# Substitutions in a nanobody modelled against an LprI-like domain

The target is the lysozyme inhibitor LprI-like N-terminal domain-containing protein from Enterobacterales.

Target sequence: MKLFSVLSFFIILISASDKDKKNTNEIIEKCMNIKYSPDVIDCMMKKEKETKKAYNKEFEAYLKSELNQDEISRDKESFTKLAREAKEGWDLYSENECLAEAASYEKNNDGYNATYNICLIEKNTQRINYYKEHKH

Starting nanobody, numbered sequentially along the chain: QVQLVESGGGLVQSGDSLRLSCTASGRTSYIFQMGWYRQAPGKRRELVADIFLKTSTNYADSVKGRFTISRDNTKDTVYLQMNSLKPEDTAVYYCNAVFLGDRRRYWGKGTQVTVSS

This is the structural model for those sequences.
């Protein structure tokens, strides 16, 4: 095997990780100039909703792109079922992990709500980038 | 390196006031939360007060009305104004901060507050 393949893989992973952090930080920064903390949290909740919608849309584009591969023989019904089950697994994982992270705060205080929504924005962004990088 | 440096502790009489301060250095992202915990001998570390983002404050019931937390965002500094101090307030007071980027809680080394009767 060629050294270029290994190096390209590592470069892609490093670049993707930096891109995920940059994207998440840019989204959150739009909220950080707001003066009052409850309004900052409302901004973060709106951004979570927006990134969730984008994540769901990107999944459907990913699914459509993969099912339209003419050069690859594929059991389209099985792929669709397993891809949707994997997405459901990601949704459950994301919810539970973000609730667990937020649980270091009292439920429904500003720390809880901010932590939960920032975590979900990060998960939504990570999965959007995953679909984009694995789509053909 | 994130570092939190407390100052302002000391020995005072019951009814006195003290003002603690804590400055964060080495910050690599926005400070999501800053606050104060305390630990008396033989007890668990407990929340005293914190401030989320810029304006959302939270206080332990035992200090409400006597302690005030405030933040100077231009200096990454949090203050705890402690009025009407009681012997029960005797503890090591720890500054803490949570950064937005990694959401990890960082701790200072603590400052001793001793309130004699």
């Amino acid at each position: 095997m060629k050294l270029f393949s290994v190096l390209s893989f590592f470069i892609i992973l490093i670049s993707a990780s930096d891109k995920d952090k940059k994207n998440t930080n840019e989204i959150i920064e739009k909220c950080m100039n707001i003066k009052y903390s409850p309004d900052v949290i409302d901004c973060m909740m709106k951004k979570e909703k927006e990134t969730k919608k984008a994540y769901n849309k990107e999944f459907e584009a990913y699914l459509k792109s993969e099912l339209n591969q003419d050069e690859i023989s594929r059991d389209k019904e099985s792929f669709t079922k397993l891809a949707r089950e994997a997405k459901e697994g990601w949704d459950l994982y994301s919810e539970n992990e973000c609730l667990a992270e937020a649980a270091s705060y009292e439920k429904n205080n500003d720390g809880y709500n901010a932590t939960y929504n920032i975590c979900l924005i990060e998960k939504n962004t990570q999965r959007i980038n995953y679909y984009k990088e694995h789509k053909h | 390196q994130v570092q939190l440096v407390e100052s302002g502790g000391g020995l005072v009489q019951s009814g006195d006031s003290l003002r603690l301060s804590c400055t964060a250095s080495g910050r690599t992202s926005y400070i999501f939360q800053m606050g104060w915990y305390r630990q008396a001998p033989g007890k668990r570390r407990e929340l005293v007060a914190d401030i989320f983002l810029k304006t959302s404050t939270n206080y332990a019931d035992s200090v409400k009305g006597r302690f005030t937390i405030s933040r100077d965002n231009t200096k990454d500094t949090v203050y705890l104004q402690m009025n009407s101090l009681k012997p029960e307030d005797t503890a090591v007071y720890y500054c803490n901060a949570v950064f937005l980027g990694d959401r990890r809680r960082y701790w200072g080394k603590g400052t001793q507050v001793t309130v004699s009767s």

All structures and binding effects described here come from prediction, not measurement.

Step 1. The starting nanobody, the first reference, receives three substitutions: phenylalanine 32 to tyrosine, leucine 53 to phenylalanine and threonine 55 to isoleucine. Phe32 in CDR1 contacts target Ala114, Thr115 and Ile118. In CDR2, Leu53 touches target Ser37 and Val40, and Thr55 hydrogen-bonds to Ser37. Predicted binding is essentially unchanged. Tyr32 hydrogen-bonds to target Thr115 and Phe53 meets Met32, but Ile55 only rests against Ser37. Gains and losses may cancel.

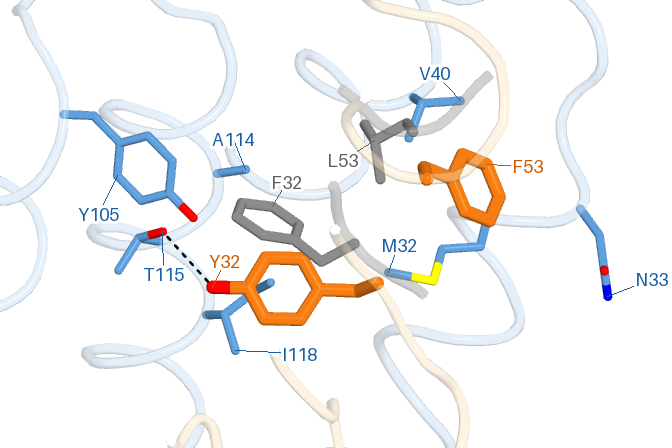
Phenylalanine 32 to tyrosine and leucine 53 to phenylalanine near target Met32, Val40, Thr115 and Ile118, with old side chains gray, new ones orange and target residues blue. Throughout, dashed lines are the polar contacts of just the one model drawn; the discussion ignores those that don't recur across predictions.

Step 2. CDR2 changes by phenylalanine 52 to isoleucine, threonine 55 to glutamine and serine 56 to threonine. All three original residues hydrogen-bond to target Ser37, while Phe52 also contacts Tyr105 and Gly111, and Ser56 bonds to Asp110. The set is expected neither to help nor to hurt. Ile52 keeps the Tyr105 and Gly111 contacts and Thr56 the Asp110 bond, which may explain why losing their Ser37 bonds is tolerated. Gln55 only grazes the target.

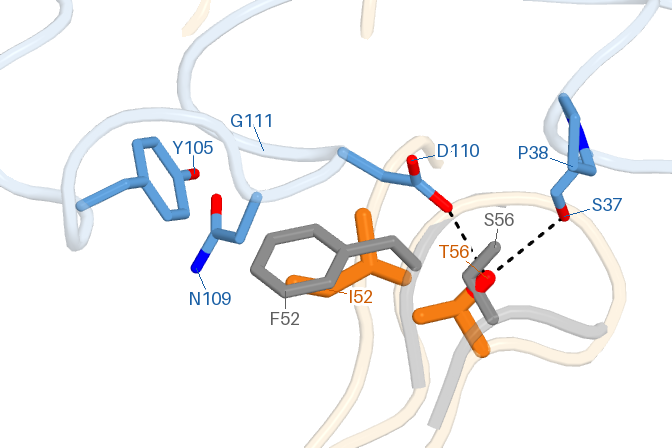
Phenylalanine 52 to isoleucine and serine 56 to threonine near target Ser37, Tyr105, Asp110 and Gly111.

Step 3. The substitution is arginine 104 to lysine, at a CDR3 position with no persistent target contact. Predicted binding stays about the same. Lysine also makes no lasting contact and preserves the charge, so the interface probably sees little difference.

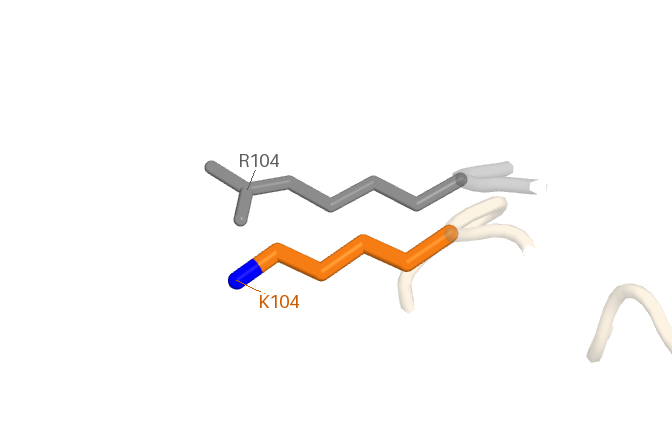
Arginine 104 to lysine, with no target residue close enough to be drawn.

Step 4. Valine 98 to lysine alters another CDR3 residue that does not steadily touch the target. The variant is predicted to bind more weakly and cannot be placed reliably. Lost contacts do not explain this; a long, charged side chain may disturb the base of the loop.

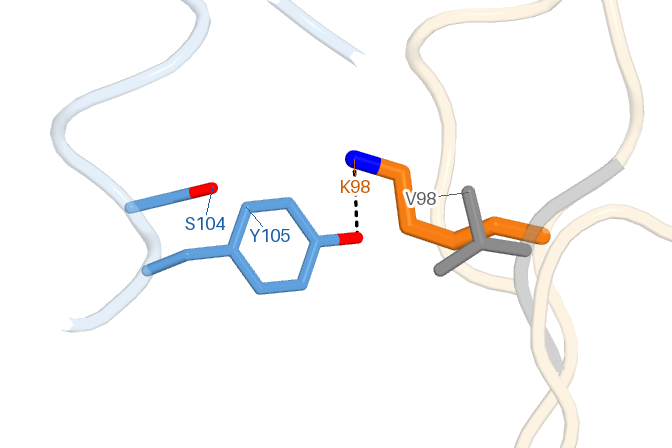
Valine 98 to lysine near target Ser104 and Tyr105.

Step 5. Arginine 103 to isoleucine replaces a CDR3 residue that forms salt bridges with target Glu101 and Glu122 and lies against Ile118. Predicted binding is sharply reduced, and no dependable pose emerges. Isoleucine removes both the charge and a long, flexible chain, and this step cannot tell which matters.

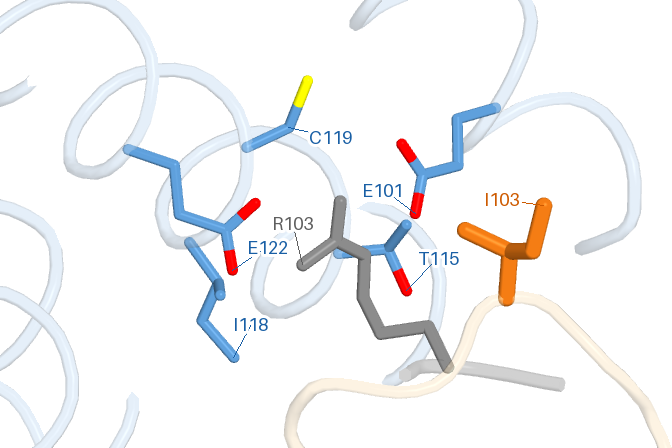
Arginine 103 to isoleucine, laid onto the earlier design's pose, near target Glu101, Ile118 and Glu122.

Step 6. Phenylalanine 52 to histidine changes the ring that contacts target Tyr105 and Gly111. This is expected to hurt, and the binding geometry becomes uncertain. Since isoleucine was accommodated in step 2, the site probably needs nonpolar character more than a ring.

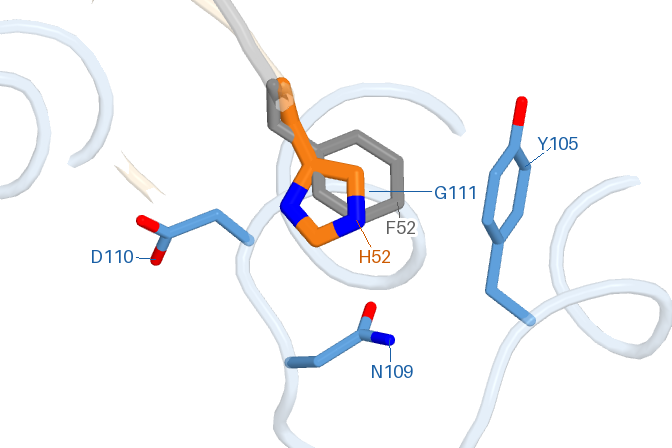
Phenylalanine 52 to histidine near target Tyr105, Asp110 and Gly111.

Step 7. Arginine 103 to methionine tests the residue bridging target Glu101 and Glu122 beside Ile118. Predicted binding holds steady, and the starting design remains the reference. Met103 loses the salt bridges but still lies against Ile118. The charge therefore seems dispensable, and the penalty for isoleucine more likely reflects its shorter, branched shape.

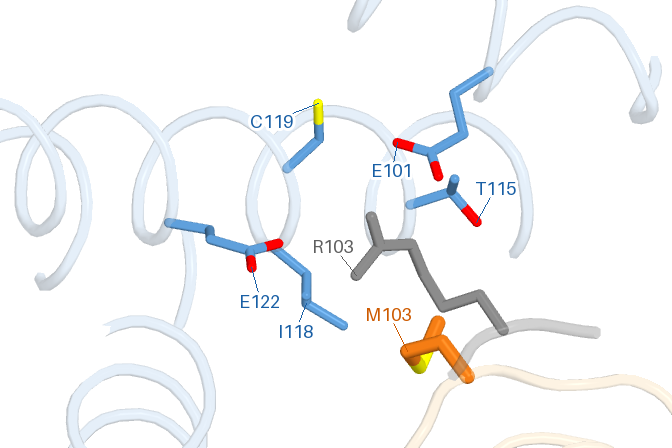
Arginine 103 to methionine near target Glu101, Ile118 and Glu122.

Step 8. Tyrosine 30 to valine, phenylalanine 52 to isoleucine and asparagine 58 to tyrosine are combined. Tyr30 in CDR1 touches target Glu29 and Met32, Phe52 contacts Ser37, Tyr105 and Gly111, and Asn58 in CDR2 has no stable partner. The variant is predicted to bind more tightly and becomes the reference. Val30 and Ile52 preserve the earlier contacts, while Tyr58 reaches target Asn109 and hydrogen-bonds to the Asp110 backbone. That added reach is a plausible cause, although this step isolates none of the substitutions.

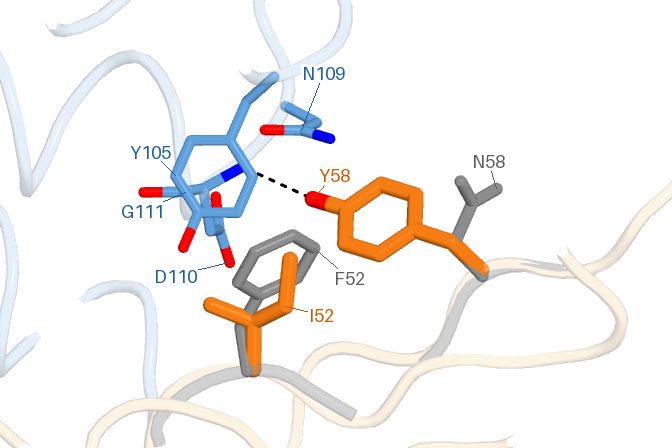
Phenylalanine 52 to isoleucine and asparagine 58 to tyrosine near target Tyr105, Asn109, Asp110 and Gly111.

Step 9. Lysine 54 to arginine exchanges a CDR2 residue that touches target Lys35 and hydrogen-bonds to Ser37 and the Met32 backbone. No appreciable change in binding is predicted. Arg54 retains only the Lys35 contact, while binder Gln33 now meets target Tyr105. The lost bonds may be modest contributors, or may be compensated.

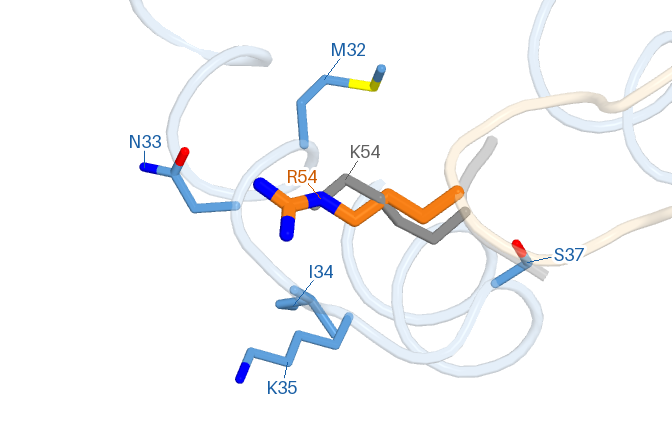
Lysine 54 to arginine near target Met32, Lys35 and Ser37.

Step 10. Threonine 55 to aspartate alters a residue that rests on target Tyr36 and hydrogen-bonds to the side chain and backbone of Ser37. Predicted binding is greatly improved, and the substitution joins the reference. Asp55 maintains the Ser37 bonds, binder Lys54 gains contact with Tyr36 and Val40, and Tyr58 bonds to the Asn108 backbone. Ser37 begins a target helix, where exposed backbone amides typically favor a negative charge, so aspartate probably strengthens an existing anchor.

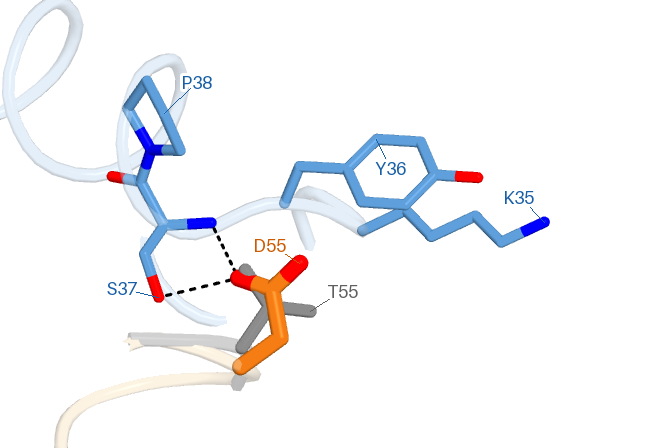
Threonine 55 to aspartate near target Lys35, Tyr36, Ser37 and Pro38.

Step 11. The substitutions are phenylalanine 32 to leucine, lysine 54 to phenylalanine and tyrosine 58 to asparagine. Phe32 contacts target Tyr105, Gly111, Ala114 and Ile118, Lys54 runs along Met32, Lys35, Tyr36, Ser37 and Val40, and Tyr58 engages Asn108 through Asp110. Together the changes are expected to hurt. Leu32 touches target Met32 and Ile118, Phe54 lacks the Met32 hydrogen bond, and Asn58 only brushes Asn109. Binder Ser56 also loses its Ser37 bonds. Weakened CDR2 bonding is a likely cause, but no single substitution can be blamed.

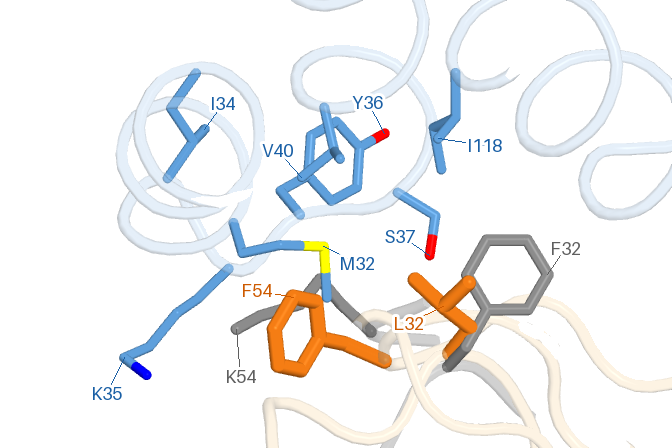
Lysine 54 to phenylalanine and phenylalanine 32 to leucine near target Met32, Lys35, Ser37, Val40 and Ile118.

Step 12. Isoleucine 52 to serine shortens the side chain lying against target Tyr105 and Gly111. The variant is predicted to bind much more weakly, with no reliable placement. Taken with histidine, serine suggests that this position needs hydrophobic bulk of the kind phenylalanine and isoleucine supply.

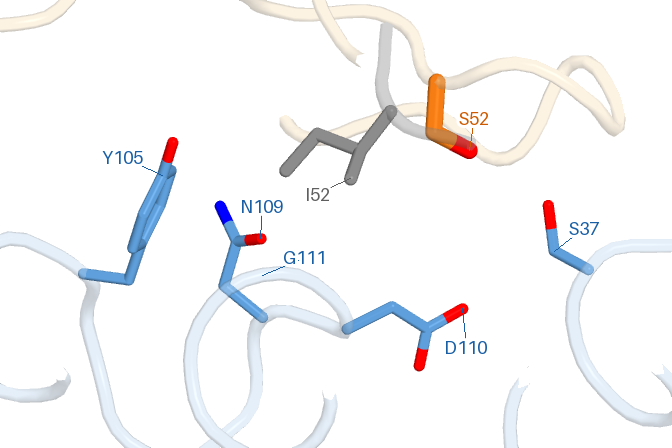
Isoleucine 52 to serine, laid onto the earlier design's pose, near target Ser37, Tyr105, Asp110 and Gly111.

Step 13. Phenylalanine 32 to leucine is made alone, replacing the ring against target Tyr105, Gly111, Ala114 and Ile118. It is expected to help and is carried into the reference. Leu32 keeps only Ile118, but binder Leu100 gains contact with Asn25 and Ile118, and Ile52 shifts from Tyr105 and Gly111 to Asp110. The smaller side chain may let its neighbors settle better. The loss in step 11 thus probably arose from the other substitutions.

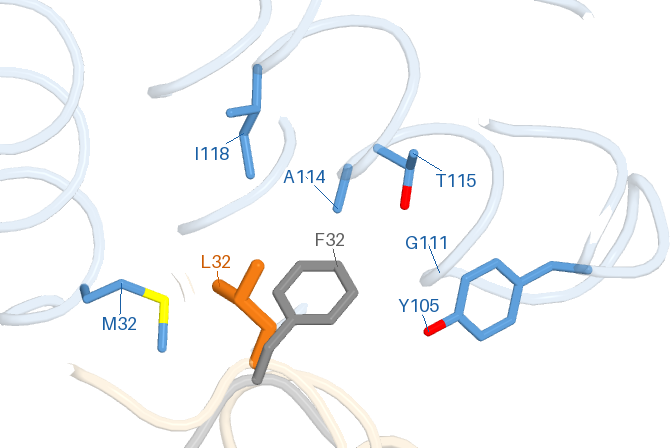
Phenylalanine 32 to leucine near target Tyr105, Gly111, Ala114 and Ile118.

Step 14. Tyrosine 58 to phenylalanine removes the hydroxyl from a residue that contacts target Asn109 and hydrogen-bonds to Asn108 and Asp110. Predicted binding is reduced. Phe58 makes no lasting contact, suggesting that the hydroxyl holds the ring against this polar loop. Asparagine, though polar, appears too short to do the same.

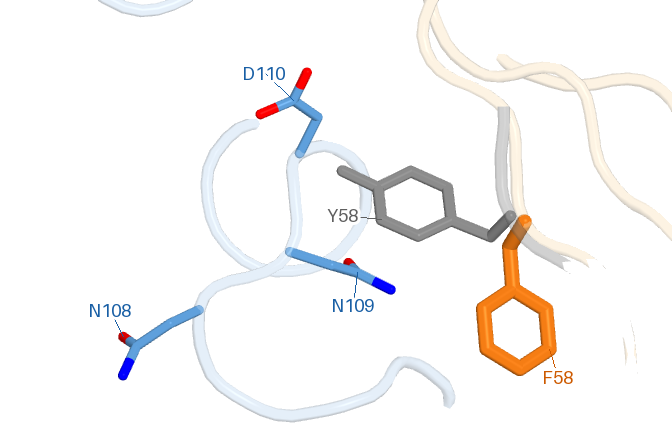
Tyrosine 58 to phenylalanine near target Asn108, Asn109 and Asp110.

Step 15. Aspartate 55 to proline replaces the residue touching target Tyr36 and hydrogen-bonded to Ser37. A large loss of binding is predicted, and the pose is unresolved. Proline lacks both the carboxylate and a backbone amide hydrogen. Because isoleucine and glutamine were tolerated here in earlier combinations, backbone restriction probably adds to the cost of the lost bonds.

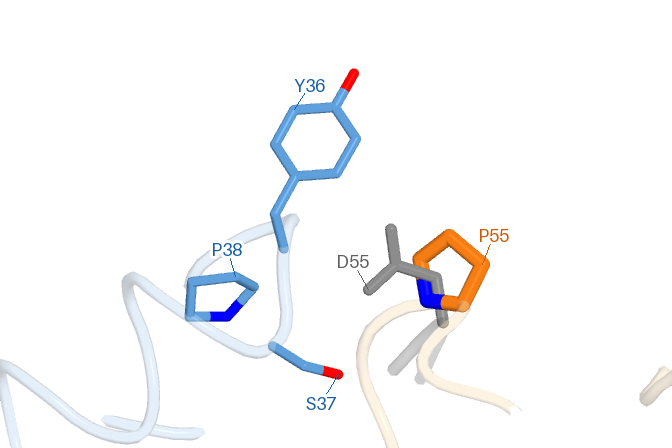
Aspartate 55 to proline, laid onto the earlier design's pose, near target Tyr36, Ser37 and Pro38.

Step 16. Leucine 53 to proline changes a side chain nestled among target Met32, Ser37, Val40, Ile41 and Ala114. This is expected to hurt severely, and no trustworthy complex results. Proline probably underfills this largely hydrophobic patch and may distort CDR2.

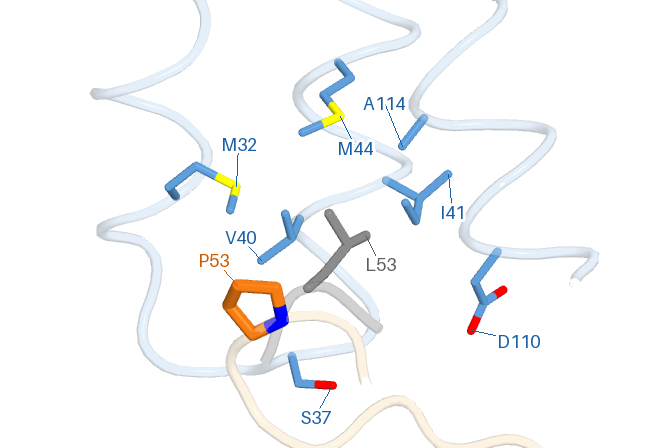
Leucine 53 to proline near target Met32, Ser37, Val40, Ile41 and Ala114.

Step 17. Lysine 54 to proline, tyrosine 58 to asparagine and arginine 104 to lysine are made together. Lys54 hydrogen-bonds to target Met32 and Ser37, Tyr58 bonds to Asn108 and Asp110, and Arg104 has no steady partner. Predicted binding is greatly reduced. Pro54 still touches Lys35, Ser37 and Val40 but forms no hydrogen bond, Asn58 scarcely reaches Asn109, and binder Ile52 and Ser56 each lose bonding to Ser37. With Lys104 neutral in step 3, the two CDR2 substitutions are the likelier causes, though their shares are unknown.

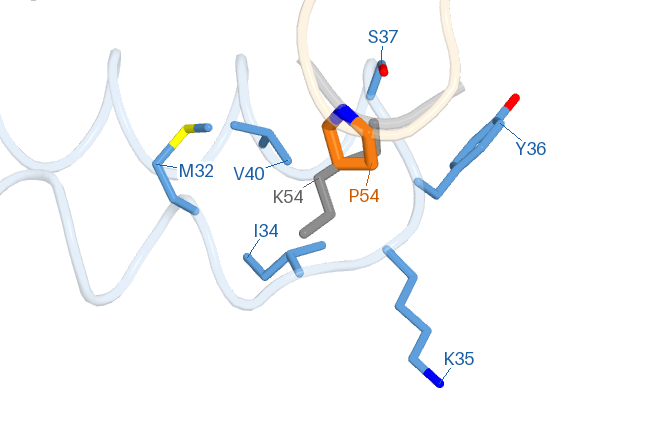
Lysine 54 to proline near target Met32, Lys35, Ser37 and Val40.

The best design overall is the reference from step 13, which carries Val30, Leu32, Ile52, Asp55 and Tyr58. It is predicted to bind much more tightly than the starting nanobody, with a confidently modelled interface.

Final sequence: QVQLVESGGGLVQSGDSLRLSCTASGRTSVILQMGWYRQAPGKRRELVADIILKDSTYYADSVKGRFTISRDNTKDTVYLQMNSLKPEDTAVYYCNAVFLGDRRRYWGKGTQVTVSS

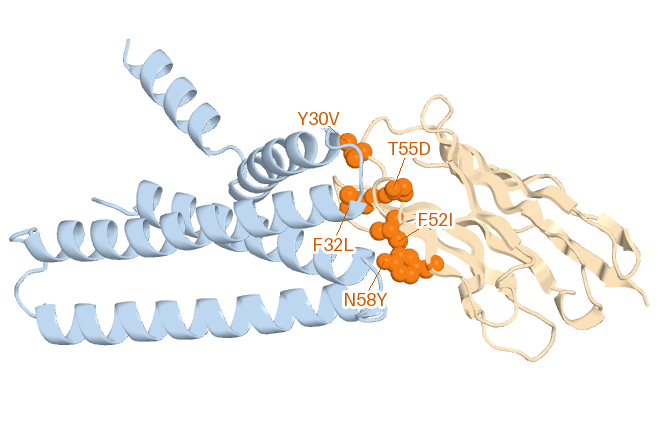
The whole final complex, with the target pale blue, the binder pale orange and side chains that differ from the start as orange spheres.

Against this target, the predictions favor an interface centered on CDR2. Binder residues 52 and 54 through 56 hydrogen-bond to target Ser37, with aspartate preferred at 55 and lysine or arginine acceptable at 54. Position 52 suits a sizeable nonpolar side chain, Leu53 fills the patch around target Met32, Val40 and Ile41, and position 58 calls for tyrosine's length and hydroxyl to reach Asn108 through Asp110.

Around target Ile118, the predictions prefer leucine to phenylalanine at binder position 32, alongside Leu100 and a long, flexible residue at 103, either arginine or methionine. Valine at 30 suffices to contact target Glu29 and Met32. The choices predicted to weaken binding, and so to avoid, are histidine or serine at 52, phenylalanine at 58, lysine at 98, isoleucine at 103, and proline at 53, 55 and probably 54.